The target is an HMA domain-containing protein, possibly just one domain of it. The site spans several strands, with neighbouring loops and helices, and mixes charged side chains with small hydrophobic patches.

Target sequence: MKNIILILMVSFLGLSMNAQEVKKNKNAQYTIEVNGNCKQCQKRIQKAALSVSGVKQASWSIETHRLKFILNEEKNTVVNVEKAIAKVGHDTEAVKANINDYDNLHTCCKYER

The binder is an antibody Fv, starting from: VH: QVQLQQSGPRLVRPSQTLSLTCAISGDSNSKLYYWWSWIRQSPSRGLEWLGRTYVYYRVVNDYAVSVKSRITVNPDTSRNQFTLQLNSVTPEDTALYYCARTRGLGREGVRYFGYWGQGTLVTVSS VL: QSALTQPASVSGSPGQSITISCTGTSSDVGRGNNVSWYQQHPDKAPKVLLYEVNERASGVSSRFSGSKSGNTASLTISGLQAEDQADYHCSSKANISRWVFGGGTKLTVL

Backbone model:
Amino acid sequence: MKNIILILMVSFLGLSMNAQEVKKNKNAQYTIEVNGNCKQCQKRIQKAALSVSGVKQASWSIETHRLKFILNEEKNTVVNVEKAIAKVGHDTEAVKANINDYDNLHTCCKYER
Amino acid sequence: QVQLQQSGPRLVRPSQTLSLTCAISGDSNSKLYYWWSWIRQSPSRGLEWLGRTYVYYRVVNDYAVSVKSRITVNPDTSRNQFTLQLNSVTPEDTALYYCARTRGLGREGVRYFGYWGQGTLVTVSS
Amino acid sequence: QSALTQPASVSGSPGQSITISCTGTSSDVGRGNNVSWYQQHPDKAPKVLLYEVNERASGVSSRFSGSKSGNTASLTISGLQAEDQADYHCSSKANISRWVFGGGTKLTVL
Repeated sequence: MKNIILILMVSFLGLSMNAQEVKKNKNAQYTIEVNGNCKQCQKRIQKAALSVSGVKQASWSIETHRLKFILNEEKNTVVNVEKAIAKVGHDTEAVKANINDYDNLHTCCKYER
Repeated sequence: QVQLQQSGPRLVRPSQTLSLTCAISGDSNSKLYYWWSWIRQSPSRGLEWLGRTYVYYRVVNDYAVSVKSRITVNPDTSRNQFTLQLNSVTPEDTALYYCARTRGLGREGVRYFGYWGQGTLVTVSS
Repeated sequence: QSALTQPASVSGSPGQSITISCTGTSSDVGRGNNVSWYQQHPDKAPKVLLYEVNERASGVSSRFSGSKSGNTASLTISGLQAEDQADYHCSSKANISRWVFGGGTKLTVL
């Protein structure tokens, strides 16, 4: 079945009949939101993102809170980038840092959450 | 087209729990990878975002600081719906309540409330 | 009190241009670009007009435009039409757990 979602999920007939699987891109560009407020946050967030296999570039903006990165989708997923960032104390839109990891941030790096 | 249909009681007594349900129907969205939010509107406070739920590798919730101690938003994937529970209500919780969907994370990053329920006016009084 | 400040009302005549302001803090408005604008007709849910300060949502007329300077975002409606009479709300996603709205602006087209 080329459109696996349609046939396997009869309960979805009223919602969506077809989905095509998106081909994996070796140089997929992503923009995601990541909480942070300072240059220390910028360095920590970018280092965490770059530690994930398949991430080629990562730039986080203090001003916009947006992380732009290039990911080889054959090697990894966006969720694993978000998990790596959350593990160093920074919330992402889909993965929230554990309270212990967040609490280990310096006071100047803490934010309303 | 995707539709958000709200249900729940319109009168709640003080100190009780306000509970609302938002059911999703239409020709899209069988997955809960979207952000599902509750927003309320009153003349004194205008629109107020209360919180969201997001189902990913597990349920992820974020709540507005102002209601964080009293709010729970739960997904129900088996019924294609999600709920709001707001504990210990007072007359100040009287408002028109909306459920809404935002775009989830991914390549496009669009961040606005694109789909809204019809609204439920909830009055909190004796 | 709303986190974002909007004028309570504005008015204009058909064909004129009007601007609605939305002022917040540096963290809510000035620093980021996650400002959006919603139109709300009576007894209807809000409908998005603009997002990311100046990007029009699908199907929104080019008569609607947005800008930001300092801590103030602005919605400009050119060529006012009778159907533009509605409430207008600004919003900012200041961070993942902070999504704030203005108090709303009632636009009257005379």

Numbering runs sequentially along each chain rather than following an antibody scheme. Every structure, gain, loss and tie here is computed, not measured.

Problem: What does heavy-chain Tyr57→Ile do in CDR-H2?

Solution: The design is predicted to bind worse than the start. The tyrosine lies against target Val79, Lys83 and Val95, whereas the isoleucine variant cannot be placed reliably. A broad ring may cover this patch better than a branched side chain.

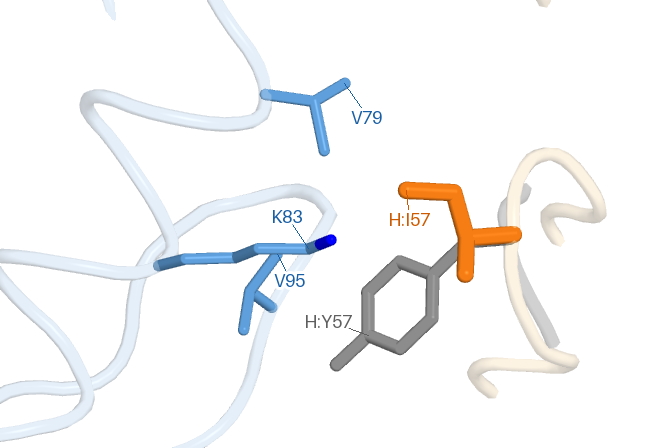
Heavy-chain Tyr57→Ile, with the old side chain gray, the new one orange, and target Val79, Lys83 and Val95 blue. Throughout, dashed lines are the polar contacts of just the one model drawn; some don't hold up in repeat predictions, and the text doesn't count them.

Problem: How does light-chain Lys93→Asn fare in CDR-L3?

Solution: Predicted binding is reduced. Lysine forms a salt bridge with target Glu33, which short, neutral asparagine cannot replace. That is a plausible cause, though the variant's pose is uncertain.

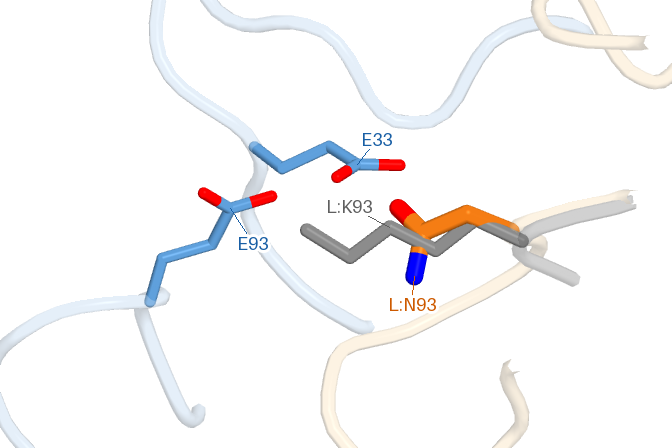
Light-chain Lys93→Asn, overlaid on the earlier pose beside target Glu33 and Glu93.

Problem: What happens with heavy-chain Asn29→Gly plus light-chain Glu52→Val?

Solution: The pair is inferior by the score. Asn29, in CDR-H1, has no lasting target contact, but Glu52, in CDR-L2, forms a salt bridge with target Arg66. Losing that charge is the likelier cause, although the swaps come together and yield no dependable pose.

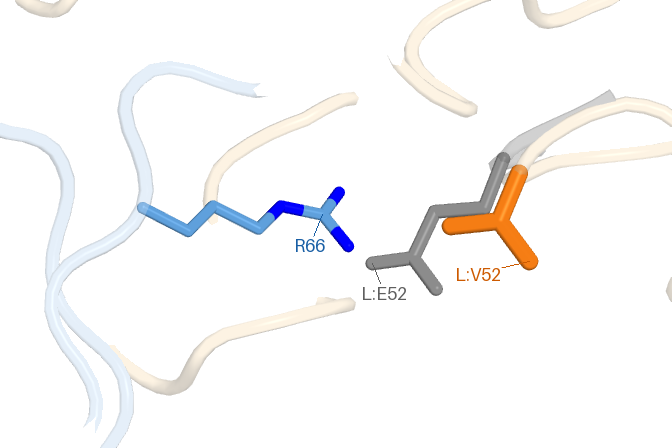
Light-chain Glu52→Val, overlaid on the earlier pose beside target Arg66.

Problem: What about heavy-chain Leu105→Trp and Arg111→Gly, both in CDR-H3?

Solution: Together they are predicted to impair binding, so the start remains the running best. Leu105 only grazes target Glu93, as Arg111 does target Thr31. With no trustworthy pose for the variant, these faint contacts leave the loss unexplained.

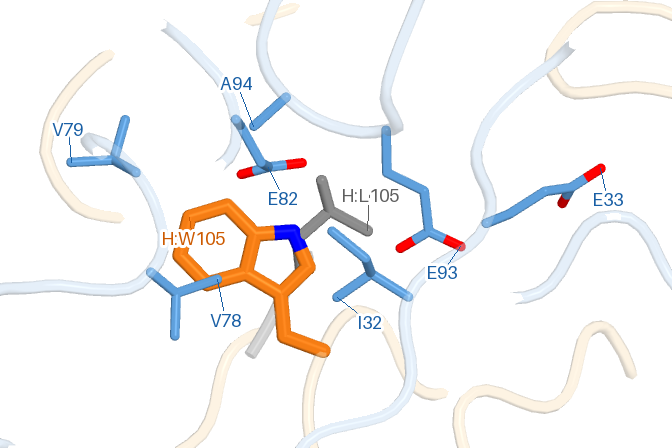
Heavy-chain Leu105→Trp among target residues including Val78, Glu82, Glu93 and Ala94.

Problem: What comes of light-chain Ile96→Val in CDR-L3?

Solution: This design is predicted to bind better and becomes the running best. Valine keeps isoleucine's packing against target Glu33, Asn35 and Asp91 through Glu93, along with the backbone hydrogen bond to Asn35, and adds target Val34.

The pose also shifts. Heavy-chain Leu105 reaches target Glu82 and heavy-chain Arg107 reaches target Lys23 and Ala28, while heavy-chain Arg52 loses a hydrogen bond to target Glu93. Being one carbon smaller may let valine settle more comfortably.

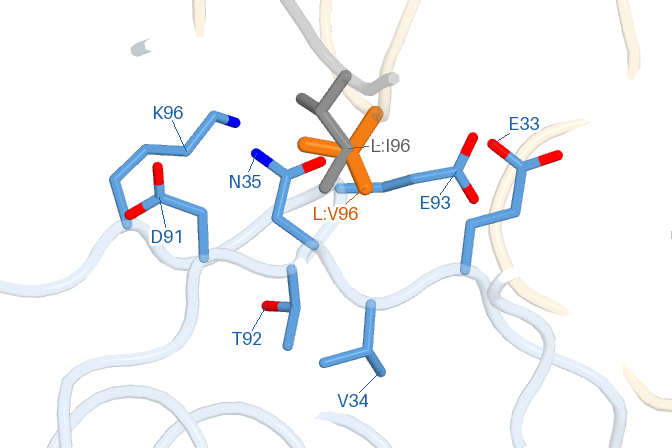
Light-chain Ile96→Val with target Glu33 to Asn35, Asp91 to Glu93, and Lys96.

Problem: What is the effect of light-chain Glu52→Gln?

Solution: Predicted binding is greatly reduced, and no reliable pose emerges. Glutamine has nearly the shape of glutamate but cannot form its salt bridge with target Arg66, suggesting that the negative charge itself matters.

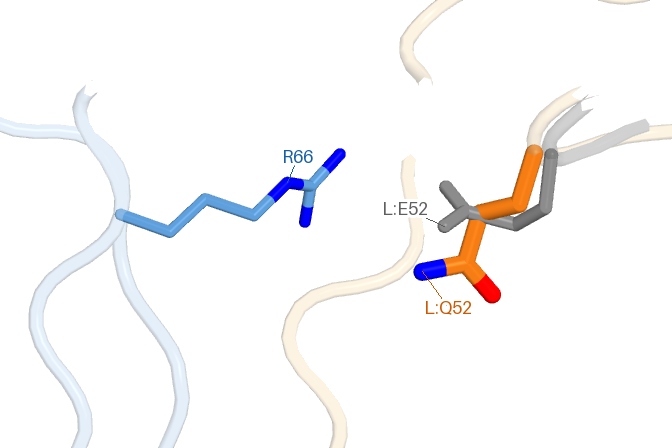
Light-chain Glu52→Gln beside target Arg66.

Problem: How do heavy-chain Leu32→Glu and Leu105→Trp fare together?

Solution: They are predicted to improve binding, and both join the running best. Position 32, in CDR-H1, has no stable target contact either way. At 105, leucine touches target Val78, Glu82 and Ala94, while tryptophan rests against Tyr30 and Val78. Heavy-chain Arg107 lets go of target Lys23 and Ala28.

The large ring may suit this hydrophobic patch, but neither swap is isolated. The earlier loss with tryptophan involves a different partner swap and background.

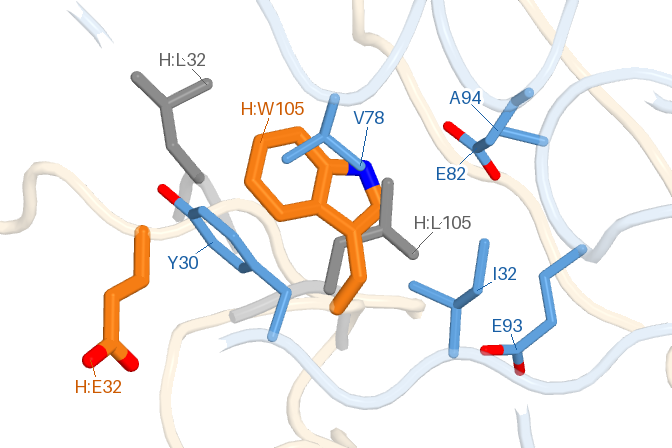
Heavy-chain Leu105→Trp and Leu32→Glu, with target residues including Tyr30, Val78 and Glu82.

Problem: What follows from heavy-chain Gly109→Ile with light-chain Glu52→Leu?

Solution: The design is far inferior by the score. In CDR-H3, isoleucine packs against target Thr31, which glycine only brushes. However, leucine forfeits the salt bridge to target Arg66, and light-chain Val96 loses its hydrogen bond to target Asn35. The missing charge fits the other results at position 52, though isoleucine may share the blame.

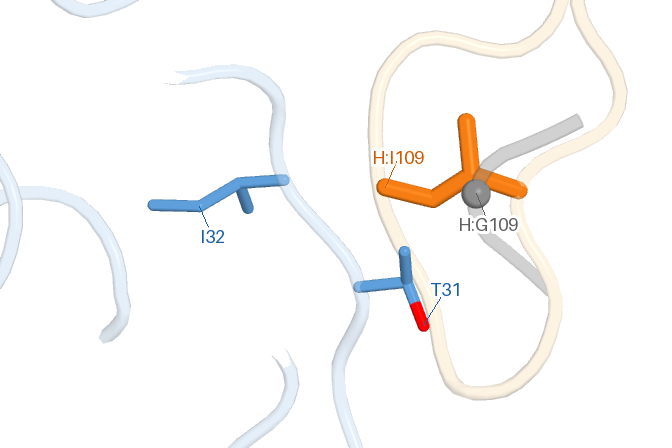
Heavy-chain Gly109→Ile beside target Thr31 and Ile32.

Problem: What do heavy-chain Asn29→Ile and Val110→Pro do?

Solution: Predicted binding is improved, making this the running best. Neither position holds a target contact before or after, so the effect appears indirect. Proline might stiffen CDR-H3, but its contribution cannot be separated from isoleucine's.

Elsewhere, heavy-chain Trp35 and Arg52 gain packing against target Ala94 and Glu93 respectively, and heavy-chain Tyr57 hydrogen-bonds to target Lys83. Heavy-chain Tyr56 leaves target Val79. Heavy-chain Trp105 leaves target Tyr30 and Val78, and in this design lies along Thr31 to Glu33 and Arg66.

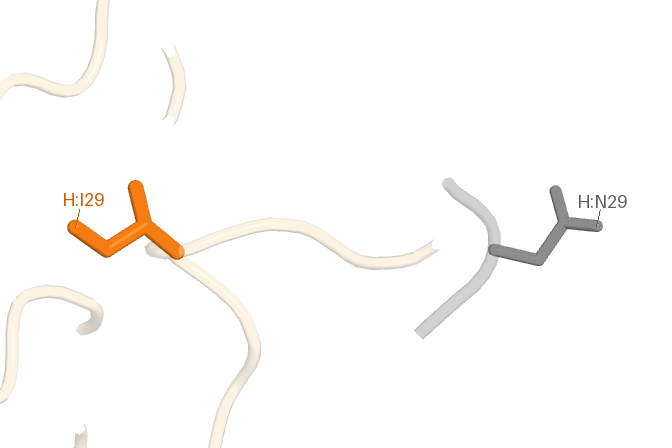
Heavy-chain Asn29→Ile, with the old binder overlaid on the new pose and no target residue near enough to draw.

Problem: What about heavy-chain Arg107→Ala with light-chain Ser97→Pro?

Solution: This pair is predicted to bind far worse. Arginine stretches across target Ala28 and Tyr30 and forms a salt bridge with Glu73, whereas alanine merely skims Gln29 and Thr31. Proline loses serine's faint touch on target Lys96. The pose shifts, and heavy-chain Arg52 loses its salt bridge to target Glu93. Removing the long, charged side chain probably matters, though proline could also distort CDR-L3.

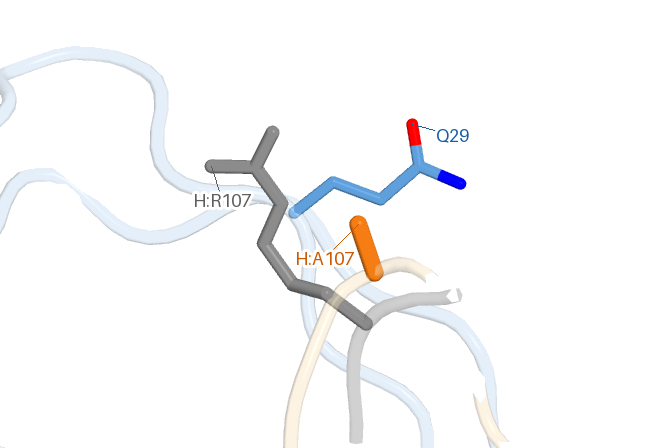
Heavy-chain Arg107→Ala near target Gln29, with the old binder overlaid on the new pose.

Problem: How does heavy-chain Tyr33→Phe fare in CDR-H1?

Solution: Predicted binding is essentially unchanged, and the swap is not kept. Tyrosine hardly reaches target Tyr30, while phenylalanine packs against Tyr30 and Val78. Heavy-chain Arg107 gains a hydrogen bond to target Tyr30, but heavy-chain Trp35 loses target Ala94, so the changes may cancel.

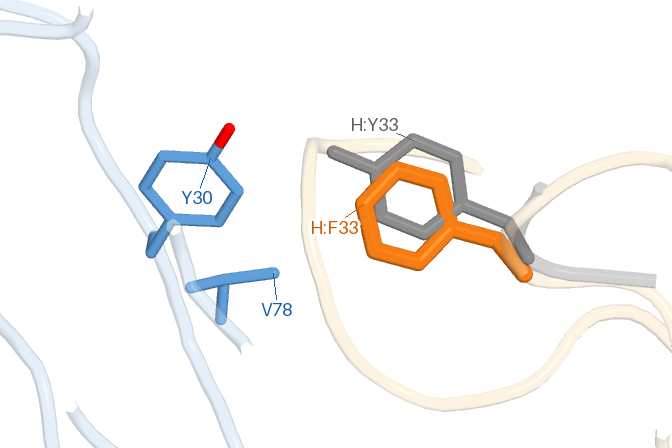
Heavy-chain Tyr33→Phe beside target Tyr30 and Val78.

Problem: What happens with heavy-chain Trp35→Asn in the same loop?

Solution: It is predicted to impair binding severely. Tryptophan covers target Glu93 and Ala94, while asparagine offers a hydrogen bond to Glu93. Heavy-chain Arg52 also trades its salt bridge with that glutamate for a hydrogen bond to its backbone. A small polar group apparently cannot replace the ring's packing.

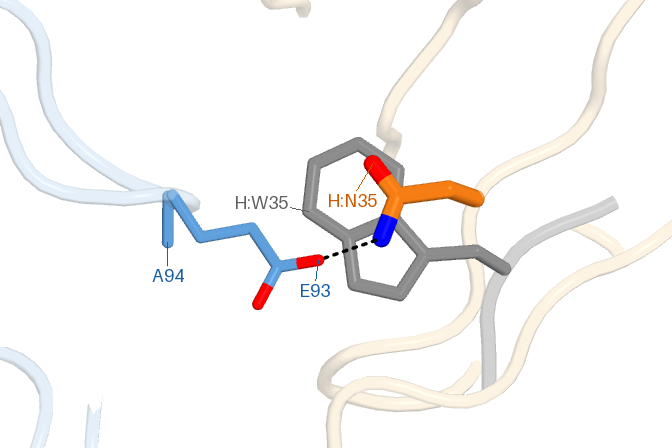
Heavy-chain Trp35→Asn beside target Glu93 and Ala94.

Problem: What does light-chain Ser97→Glu do?

Solution: The design is predicted to bind much worse. Glutamate packs against target Lys96, which serine only grazes, but brings its negative charge close to target Asp91. Repulsion is a likely cause. Neighbouring light-chain Val96 also loses contact with that aspartate, and heavy-chain Trp35 with target Ala94.

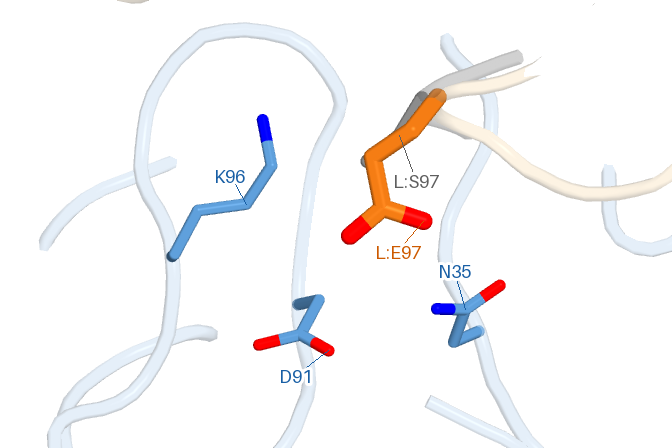
Light-chain Ser97→Glu with target Asn35, Asp91 and Lys96.

Problem: What comes of light-chain Gly32→Lys and Asn33→Ser in CDR-L1?

Solution: The design is about level by the score, so the running best stands. Glycine skims target Glu63 and Thr64, and lysine skims only Thr64. Serine turns asparagine's slight contact with target Arg66 into a hydrogen bond, with no evident net benefit for the pair.

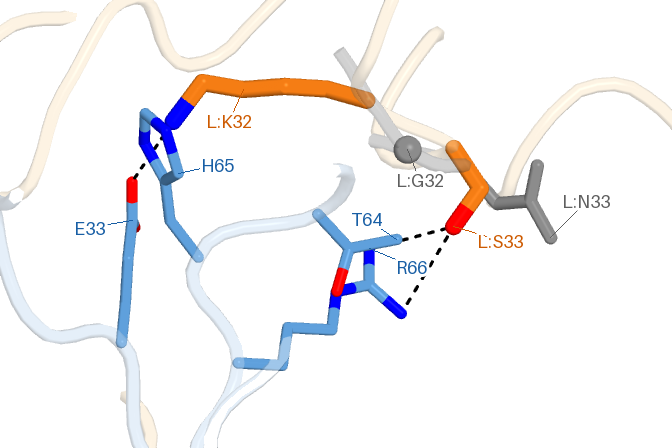
Light-chain Gly32→Lys and Asn33→Ser with target Glu33, Thr64, His65 and Arg66.

Problem: How do heavy-chain Arg107→Asn and light-chain Asn34→Tyr fare?

Solution: Predicted binding is sharply reduced. At 107, asparagine gives up arginine's packing and its salt bridge to target Glu73. In CDR-L1, tyrosine retains a hydrogen bond to target Arg66 and adds packing against Glu33 and Arg66. Heavy-chain Trp105 leaves those same residues for target Val78 and Glu82, perhaps crowded out. Either swap could be responsible.

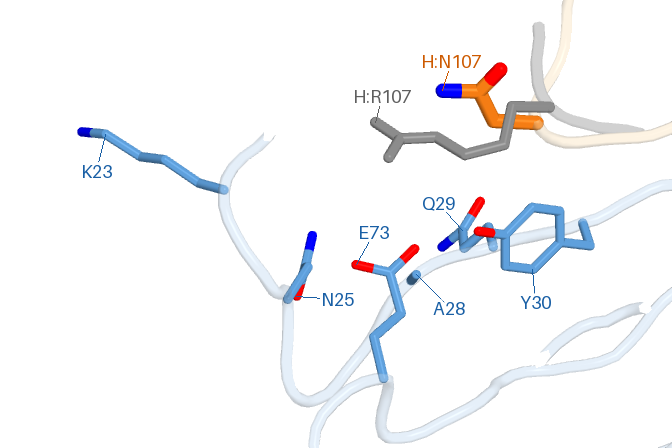
Heavy-chain Arg107→Asn with target residues including Ala28, Gln29, Tyr30 and Glu73.

The overall best design carries light-chain Ile96→Val and heavy-chain Asn29→Ile, Leu32→Glu, Leu105→Trp and Val110→Pro. It is predicted to bind far better than the start, with a confidently modelled interface.

Final sequence: VH: QVQLQQSGPRLVRPSQTLSLTCAISGDSISKEYYWWSWIRQSPSRGLEWLGRTYVYYRVVNDYAVSVKSRITVNPDTSRNQFTLQLNSVTPEDTALYYCARTRGWGREGPRYFGYWGQGTLVTVSS VL: QSALTQPASVSGSPGQSITISCTGTSSDVGRGNNVSWYQQHPDKAPKVLLYEVNERASGVSSRFSGSKSGNTASLTISGLQAEDQADYHCSSKANVSRWVFGGGTKLTVL

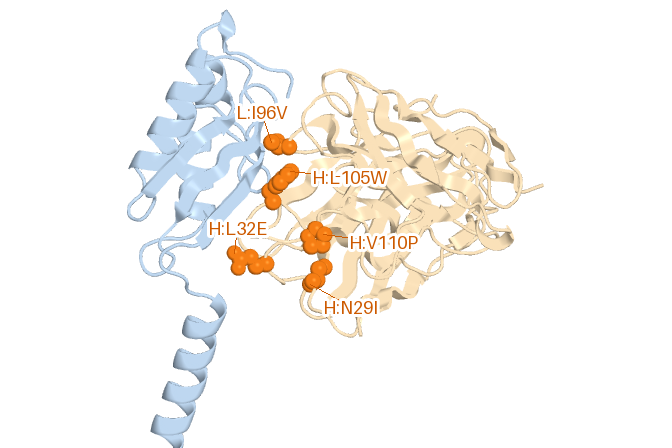
The whole final complex, with the target pale blue, the binder pale orange and side chains that differ from the start as orange spheres.

Against this target, the predictions favor matched charges: light-chain Glu52 facing target Arg66, light-chain Lys93 facing target Glu33 and Glu93, and heavy-chain Arg107 facing target Glu73, although that arginine is only replaced in paired swaps.

They also favor aromatic packing, with heavy-chain Trp35 over target Glu93 and Ala94, and heavy-chain Tyr57 against target Val79 and Lys83. A compact valine suits light-chain position 96, beside target Glu33 to Asn35. Heavy-chain Trp105 and Pro110 belong to favorable combinations, but their individual worth is unresolved.

The changes to avoid, by these predictions, are neutralizing the salt bridges, replacing the rings at heavy-chain 35 and 57 with smaller side chains, and placing an acid at light-chain 97, next to target Asp91. An extra local contact is no reason to give up an established charge pair.